# Side-chain changes in an antibody Fv against a ClpX-type ZB domain

A glutamate on a strand of the target, the ClpX-type ZB domain-containing protein from Phycisphaerae, meets all three heavy-chain loops of the starting antibody Fv. All structures and binding outcomes described here are computational predictions, and none has been measured.

Target sequence: MNEENATPQDFLCDFCEACWGEDRPMVEGHRGSLICGRCLTLAFDALWNRGQGVPRPETEVCIMCLSPNDDPVWISPARDTARICKRCAKQSAVMLERDKDCGWKRPML

Starting Fv: VH: QVQLVQSGAEVKKPGASVKVSCKAFGYNFTWFKMHWVRQAPGQGLEWVGWISALFGQTNYAQKFQGRVTMTRDTSISTAYMELSRLRSDDTAVYYCARPITRRGVIGIWGQGTMVTVSS VL: DIQMTQSPSSVSASVGDRVTIACRASESIGSDLNWYQQRPGKAPQLLIYAASTLHSGVPSRFSGSGSGTDFTLTINSLQPEDFATYYCQQDLTEPETFGGGTKLEIK

Here is the predicted structure of the unmutated complex.
């Protein structure tokens, strides 16, 4: 199946592999990476509300921006190769909150 | 078969705005992001930013933050880039460009739109 | 931002020559380096991505090498259609940045 005829099932969250859908909004990163709203809730809560981010491994980067910045990251428990930095979690939250059709809101502590 | 067709050349005065269009053919417009890259006369290439066609999300180079707005209309498979508060050093050819695959590098280019800013 | 420096800025060569073009990144970009060809009055065309991978349809006389900060584009046995400007580009991080270009002229 080529990319020009992609369906919703072809758009998977890179953090949990769940499909894009009406109740699962996504944010798109640098090279087409995707974080879904459910993973973003967990990442934002860990990084911004609870201070539970971890240091980025030196050879790994945030898969949303691909930048080797020094921000702490959240590593998906479902896919340990998927990590998002503190900046990208906040930027992604702003992007989803602006989408009035999805209704996603960042978690508050 | 895959083709990006841009709007025609524009001449603007300093302080004005310009909006360049890029119509996509031969593929599902919403499944690829669209990049914008400019080239001043006799100069190199400069990345402006991208828009996610499906989600409408944007990312701009910091140099253009506050002056550039990228939008799209999925019903007509068209991306737009608007640049405001134009100045003479914004004179350039503006290209839209698509990745070769959804996660790949830029490889499919529009023909370019010359924007000339002169007093 | 990652700065990309190309050298030389121009080179004169004859059909059949071997030409190398250098590109240096201001910090390590691994292998996230692309090469584009731009003929006068035309949009750029992708030649090489990931430092050394030829894009579909690109003649085998083009090759790329390097990693980290130092990269080269090599053209073996120049053809008349190869006289153009060549740009390197990093896409490891945003903003994506291009080298200043190398103009390849017929001698």
């Amino acid at each position: 199946m080529n990319e020009e005829n992609a369906t919703p099932q072809d758009f998977l969250c890179d953090f949990c592999e769940a499909c894009w859908g009406e109740d699962r909004p996504m944010v798109e990163g640098h090279r087409g990476s995707l974080i879904c709203g459910r993973c973003l809730t967990l990442a934002f809560d860990a990084l911004w509300n609870r201070g539970q981010g971890v240091p980025r491994p030196e050879t790994e980067v945030c898969i949303m921006c691909l930048s080797p910045n020094d921000d702490p990251v959240w590593i998906s428990p479902a896919r340990d190769t998927a990590r998002i930095c503190k900046r990208c979690a906040k930027q992604s939250a702003v992007m989803l909150e602006r989408d009035k059709d999805c209704g996603w809101k960042r978690p508050m502590l | 078969q895959v083709q990006l067709v841009q709007s025609g050349a524009e001449v603007k005065k300093p302080g004005a705005s310009v909006k360049v269009s890029c119509k996509a053919f031969g593929y599902n417009f919403t499944w690829f992001k669209m990049h914008w890259v400019r080239q001043a006369p006799g100069q190199g290439l400069e990345w402006v930013g991208w828009i996610s066609a499906l989600f409408g999300q944007t990312n701009y180079a910091q140099k253009f933050q506050g002056r550039v707005t990228m939008t799209r209309d999925t019903s007509i498979s068209t991306a737009y880039m608007e640049l405001s508060r134009l100045r003479s050093d914004d004179t350039a050819v503006y290209y839209c460009a698509r990745p070769i695959t959804r996660r790949g590098v830029i490889g499919i280019w529009g023909q370019g739109t010359m924007v000339t800013v002169s007093s | 931002d990652i700065q990309m420096t190309q050298s030389p800025s121009s080179v004169s060569a004859s059909v059949g020559d071997r030409v190398t073009i250098a590109c240096r990144a201001s910090e390590s970009i691994g292998s996230d380096l692309n090469w584009y060809q731009q003929r006068p009055g035309k949009a750029p065309q992708l030649l090489i991505y990931a430092a050394s991978t030829l894009h579909s349809g690109v003649p085998s006389r083009f090759s790329g090498s390097g990693s980290g900060t130092d990269f080269t584009l090599t053209i073996n046995s120049l053809q008349p259609e190869d006289f153009a400007t060549y740009y390197c580009q990093q896409d490891l991080t945003e903003p994506e940045t291009f080298g200043g270009g190398t103009k390849l002229e017929i001698k």

Numbering runs sequentially along each chain, without an antibody scheme. Antibody residues are marked heavy or light, and unmarked residues belong to the target.

The glutamate, E28, initially contacts heavy K33, heavy S52, heavy F55 and heavy R102. Beside it, F11, W20, M26 and L34 form a hydrophobic patch under CDR-H2, while the light chain meets H30, R31 and S67. Each mutant is made from and compared with the running best, initially the starting Fv.

## 1. Heavy positions 31 and 100

The heavy chain takes W to I at position 31 and I to V at position 100. Heavy W31, in CDR-H1, rests against F11, whereas heavy I100, in CDR-H3, makes no consistent contact.

The mutant is predicted to bind about as well and is not kept. Heavy I31 touches E3, E4, A6 and F11, and heavy V100 remains unengaged. Touching more residues brings no evident benefit here.

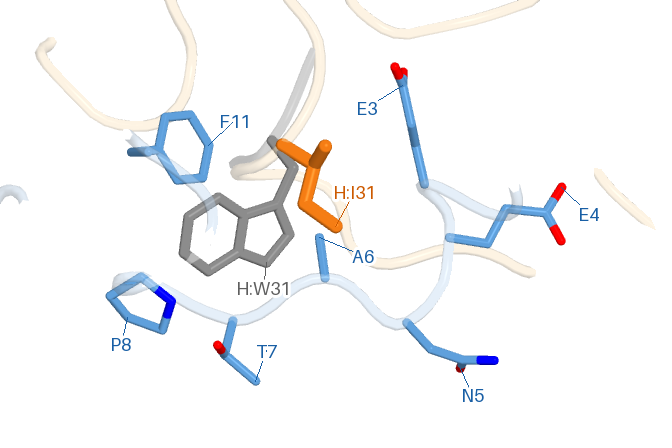
W to I at heavy position 31 near E3, A6 and F11, with the old side chain gray, the new one orange and target residues blue. Throughout, dashed lines are the polar contacts of just the one model drawn; the description keeps to bonds found in a majority of the models.

## 2. Heavy positions 54 and 101

This mutant pairs L to E at heavy position 54 with T to Y at heavy position 101. The CDR-H2 leucine lies against F11 and W20, and the CDR-H3 threonine has no steady partner.

Predicted binding is far weaker, and both changes are dropped. The complex cannot be modelled reliably, so its contacts are unknown. Burying a carboxylate against aromatic rings is probably costly, although the bulky tyrosine may contribute.

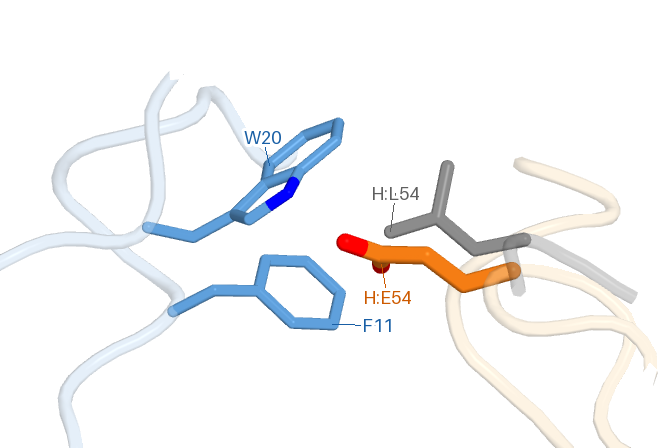
L to E at heavy position 54 beside F11 and W20, with the mutant laid onto the earlier design's pose.

## 3. Heavy positions 31 and 57

The heavy changes are W to M at position 31 and Q to F at position 57. The tryptophan contacts F11. The glutamine, in CDR-H2, hydrogen-bonds to the backbone of M26 and E28 and touches V27 and M95.

Together they are predicted to impair binding greatly, and neither is kept. Heavy M31 reaches M1, A6 and F11, while heavy F57 meets V27, M95 and L96. Phenylalanine cannot replace the amide's hydrogen bonds, a plausible cost that this pair does not isolate.

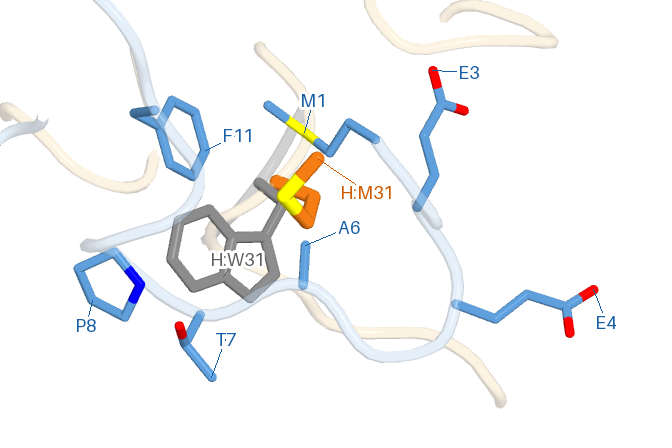
W to M at heavy position 31, with M1, A6 and F11.

## 4. Heavy position 31

A single change, W to P at heavy position 31, replaces the indole that leans on F11.

The mutant is predicted to bind better and becomes the running best. Proline keeps the F11 contact, heavy N28 gains a hydrogen bond to the E3 backbone, and heavy R102 now touches M1 and E3. Because proline restricts backbone rotation, it may hold CDR-H1 in a shape that accommodates the target's N-terminus.

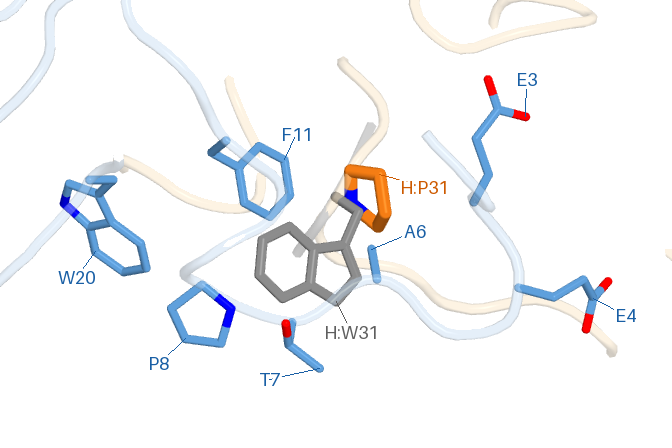
W to P at heavy position 31, with E3, A6 and F11.

## 5. Heavy position 52 and light position 92

S to T at heavy position 52 accompanies L to I at light position 92. The CDR-H2 serine hydrogen-bonds to E28, and the CDR-L3 leucine bonds to H30 through its own backbone.

Predicted binding is essentially unchanged, so the running best stands. Heavy T52 touches E28 without the hydrogen bond, and light I92 only grazes H30, R31, C65 and L66. A new salt bridge between heavy K33 and E28 may offset these losses.

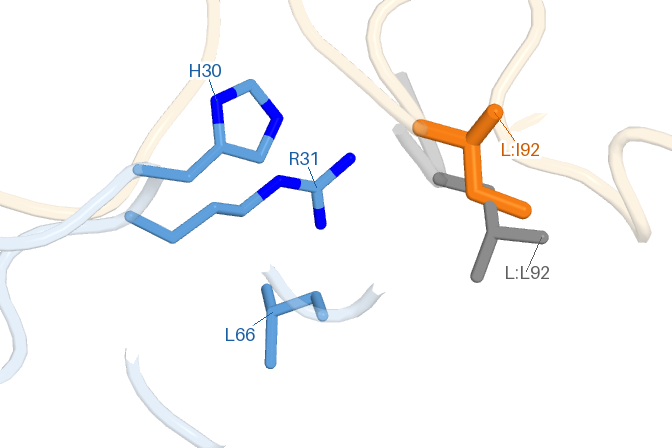
L to I at light position 92, with H30, R31 and L66.

## 6. Heavy position 54 and light position 93

The changes are L to F at heavy position 54 and T to Y at light position 93. The leucine contacts F11 and W20, and the CDR-L3 threonine contacts S67.

This pair is predicted to improve binding and is carried forward. Both rings keep the earlier partners, with heavy F54 adding P8 and light Y93 adding P68. Aromatic faces sit well against proline, so wider nonpolar coverage is a likely reason, though neither change can be credited alone.

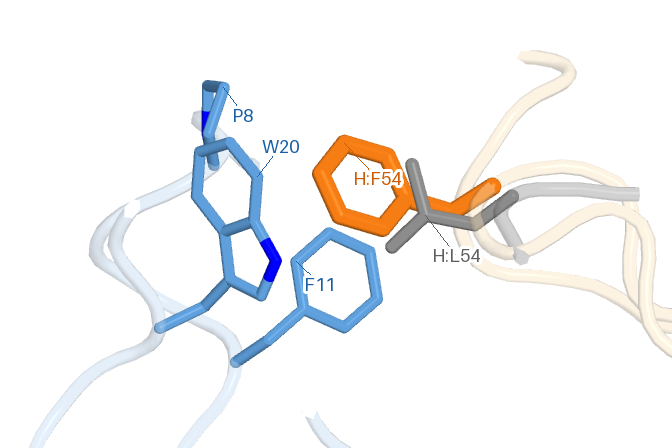
L to F at heavy position 54, with P8, F11 and W20.

## 7. Heavy position 102

R to E at heavy position 102 reverses a charge in CDR-H3. The arginine forms a salt bridge with E28, hydrogen-bonds to the G32 backbone and lies along M1, E3 and F11. Its own backbone bonds to E3.

The mutant is predicted to bind far more weakly and is discarded. Heavy E102 merely brushes R31. The shorter side chain loses the arginine's whole network, and its charge is probably repelled by E28 and E3.

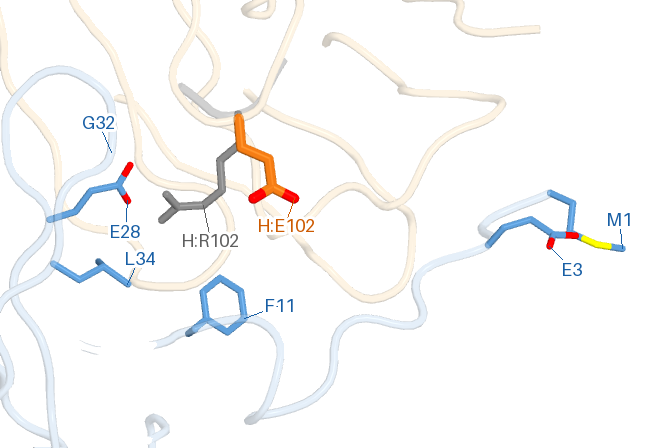
R to E at heavy position 102, with E3, F11, E28 and G32.

## 8. Heavy positions 33 and 58

The heavy chain receives K to N at position 33 and T to M at position 58. The CDR-H1 lysine runs along E28 and hydrogen-bonds to the G29 backbone, while the CDR-H2 threonine skims M95.

Binding is predicted to be much worse, leaving the running best in place. Heavy N33 hydrogen-bonds to E28 but loses G29, and heavy M58 remains marginal. The loss of lysine's reach and charge seems the likelier cause.

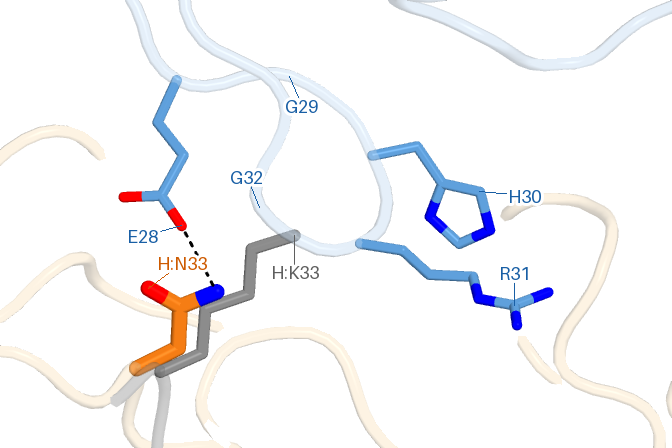
K to N at heavy position 33, with E28, G29 and H30.

## 9. Heavy position 102

R to S at heavy position 102 puts a small, neutral residue in place of the arginine that spans E28, G32, F11 and the target's N-terminus.

The change is predicted to impair binding severely and is not adopted. Serine contacts only E3, hydrogen-bonding through both backbone and side chain. Since no negative charge is introduced, repulsion alone is unlikely to explain mutant 7, and the arginine's own interactions appear to matter.

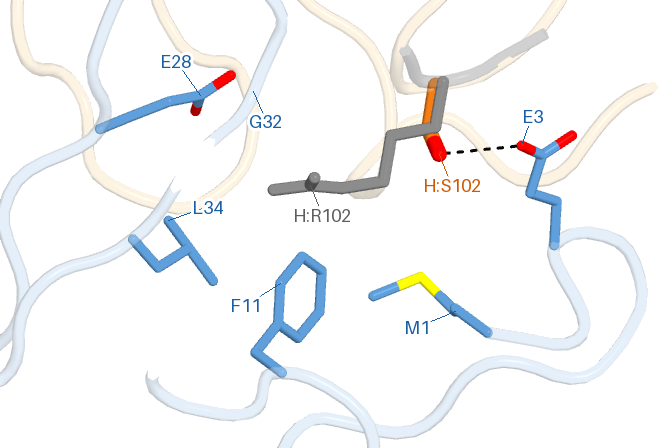
R to S at heavy position 102, with E3, E28 and G32.

## 10. Heavy positions 102 and 103

Neighbouring heavy residues change together: R to H at position 102 and R to Y at position 103. The first arginine pairs with E28, while the second pairs with D14 and contacts R31 and G32.

The mutant is predicted to bind far worse and is set aside. No dependable model of the complex emerges. Tyrosine and a mostly neutral histidine would presumably sustain neither salt bridge.

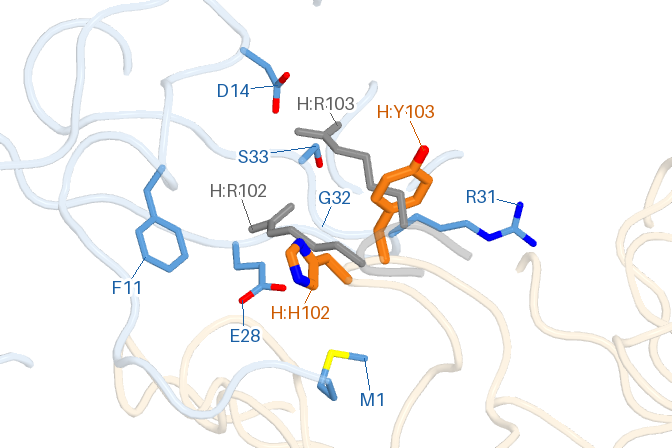
R to H at heavy position 102 and R to Y at heavy position 103, with D14, E28, R31 and G32.

## 11. Heavy position 57 and light position 93

Q to N at heavy position 57 is combined with Y to L at light position 93. The glutamine bonds to the backbone of M26 and E28 and touches V27 and M95. The tyrosine covers S67 and P68.

Predicted to bind more tightly, this mutant becomes the running best. Heavy N57 gives up the M26 bond but keeps the one to E28, nestling against V27, E28 and M95. Light L93 retains both partners, so these contacts need no ring. Heavy W50 also regains G29, and heavy F55 regains W20. The shorter amide may let CDR-H2 settle closer, but either change could be responsible.

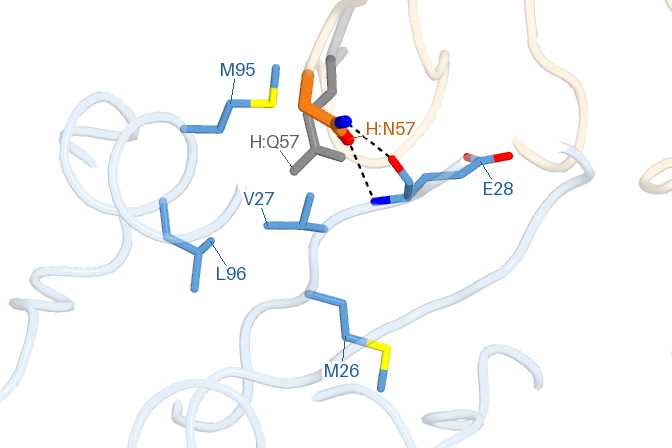
Q to N at heavy position 57, with M26, V27, E28 and M95.

## 12. Heavy positions 28 and 54

The heavy changes are N to P at position 28 and F to L at position 54. The CDR-H1 asparagine hydrogen-bonds to the backbone of E3 and A6, and the phenylalanine contacts P8, F11 and W20.

The pair is predicted to impair binding sharply and is dropped. Heavy P28, unable to donate a hydrogen bond, simply touches E4, and heavy L54 no longer reaches P8. Either loss could loosen the hold on the target's N-terminal segment.

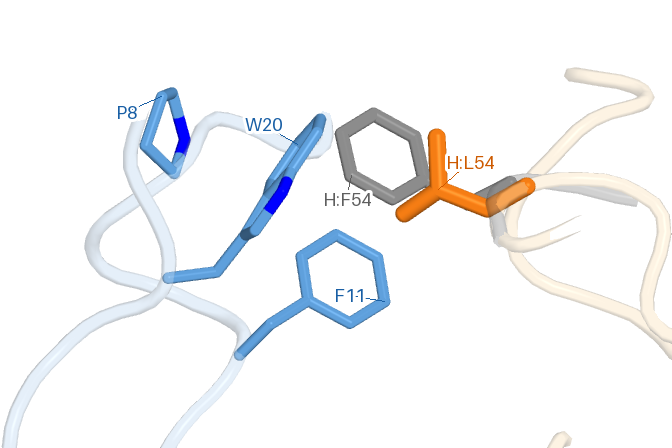
F to L at heavy position 54, with P8, F11 and W20.

## 13. Heavy positions 33 and 55

K to S at heavy position 33 comes with F to W at heavy position 55. The lysine engages E28 and the G29 backbone, and the CDR-H2 phenylalanine sits among F11, W20, M26 and L34.

Much weaker binding is predicted, and the running best is retained. Heavy S33 scarcely reaches E28 and loses G29. Heavy W55 keeps the hydrophobic partners, adding E28 and a hydrogen bond to the M26 backbone. Shortening the lysine may be costly, as suspected in mutant 8, and the larger ring may also crowd the patch.

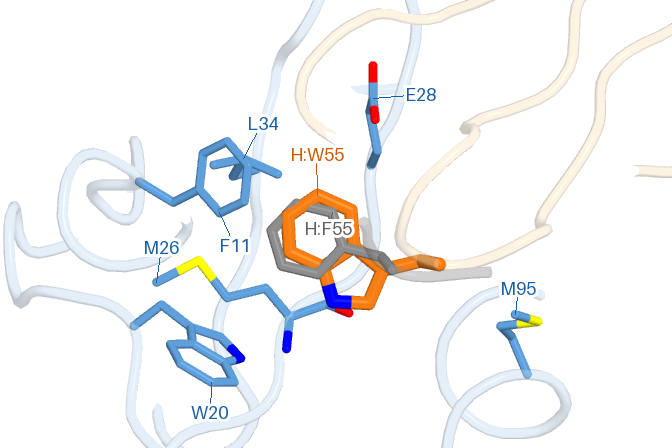
F to W at heavy position 55, with F11, W20, M26 and L34.

## 14. Heavy positions 54 and 103

This mutant carries F to W at heavy position 54 and R to K at heavy position 103. The phenylalanine meets P8, F11 and W20, while the arginine forms a salt bridge with D14 and touches R31 and G32.

Predicted binding stays level, and the changes are not taken up. Heavy W54 covers the same residues, whereas heavy K103 contacts only R31. The D14 salt bridge thus seems dispensable, unless the tryptophan compensates for it.

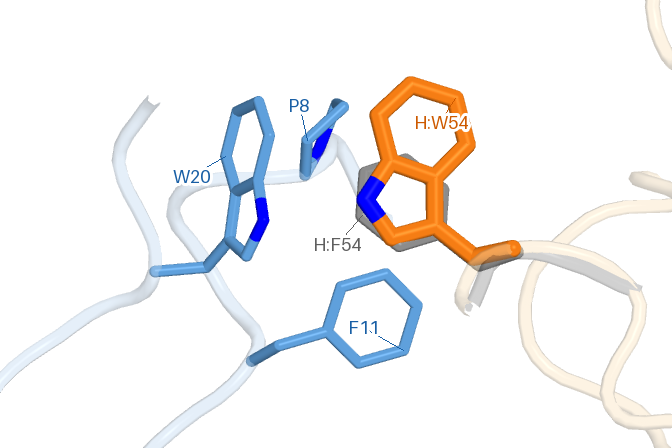
F to W at heavy position 54, with P8, F11 and W20.

## 15. Heavy position 55 and light position 93

F to W at heavy position 55 is now paired with L to F at light position 93. The old heavy residue contacts F11, W20, M26 and L34, and the old light residue contacts S67 and P68.

The mutant is predicted to bind much worse and is not kept. Heavy W55 again adds E28, and light F93 loses S67. As in mutant 13, heavy N28 loses its bond to E3 and heavy R102 loses M1. This repetition suggests that the indole disturbs the nearby N-terminus, although it is never tested alone.

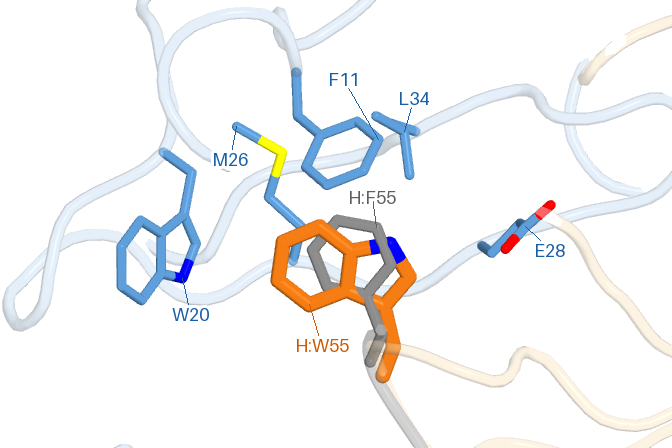
F to W at heavy position 55, with W20, M26, E28 and L34.

## 16. Heavy position 102 and light position 94

R to S at heavy position 102 is joined by E to T at light position 94. The arginine links E28, G32, F11 and the target's N-terminus, and the CDR-L3 glutamate hydrogen-bonds to H30.

These changes are predicted to weaken binding greatly, and both are discarded. Heavy S102 again engages only E3, and light T94 touches H30 without bonding. Given mutant 9, the serine could account for the result, leaving the threonine's effect unresolved.

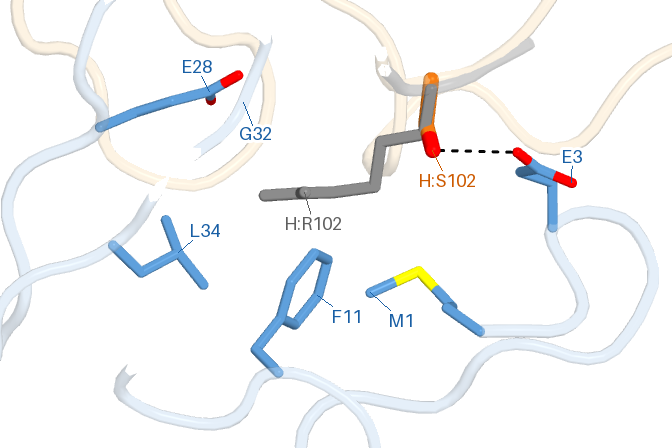
R to S at heavy position 102, with E3, F11 and E28.

## 17. Heavy position 57

N to M at heavy position 57 replaces the amide that bonds to the E28 backbone and contacts V27, E28 and M95.

The mutant is predicted to bind more weakly, so the asparagine stays. Methionine keeps V27 and M95 but loses E28, against which heavy S52 also stops packing. Like mutant 3, this suggests that nonpolar contact cannot replace a hydrogen bond to the strand.

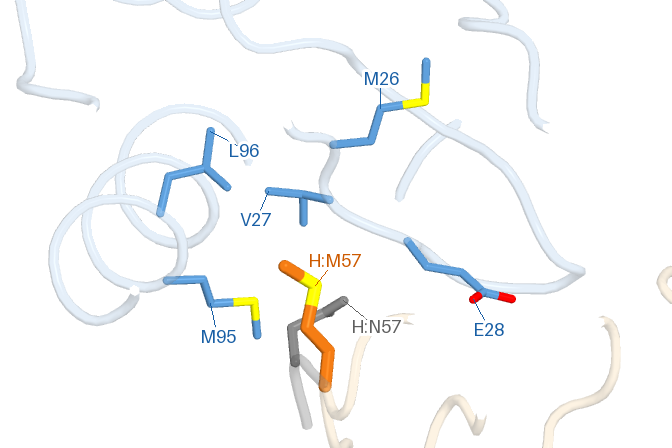
N to M at heavy position 57, with V27, E28 and M95.

## The final design and what the target favors

Mutant 11 is the overall best and is predicted to bind far better than the starting Fv, with a confidently modelled interface. It carries W to P at heavy position 31, L to F at heavy position 54, Q to N at heavy position 57 and T to L at light position 93.

Final Fv: VH: QVQLVQSGAEVKKPGASVKVSCKAFGYNFTPFKMHWVRQAPGQGLEWVGWISAFFGNTNYAQKFQGRVTMTRDTSISTAYMELSRLRSDDTAVYYCARPITRRGVIGIWGQGTMVTVSS VL: DIQMTQSPSSVSASVGDRVTIACRASESIGSDLNWYQQRPGKAPQLLIYAASTLHSGVPSRFSGSGSGTDFTLTINSLQPEDFATYYCQQDLLEPETFGGGTKLEIK

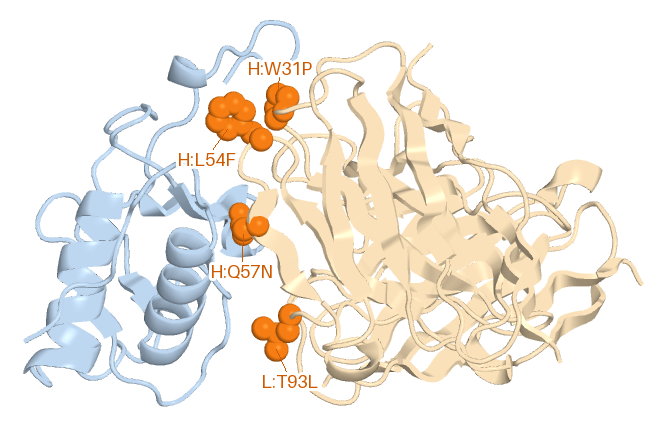
The final complex, with the target pale blue, the antibody pale orange and side chains that differ from the start as orange spheres.

The predictions favor long, positively charged side chains around E28. The clearest case is arginine at heavy position 102, which also reaches the G32 backbone. Lysine at heavy position 33 has support from paired changes only. Heavy position 57 favors an amide that can bond to the E28 backbone.

Over the hydrophobic patch, the models favor phenylalanine at heavy positions 54 and 55, with tryptophan apparently tolerated only at the former. Proline suits heavy position 31, and leucine at light position 93 suffices to cover S67 and P68. Light D32 and light D91 form salt bridges with R31, although neither is varied.

The predictions argue against replacing heavy R102 or putting a nonpolar residue at heavy position 57. Less directly, they disfavor an acid at heavy position 54, a short side chain at heavy position 33, extra bulk at heavy position 55 and proline at heavy position 28.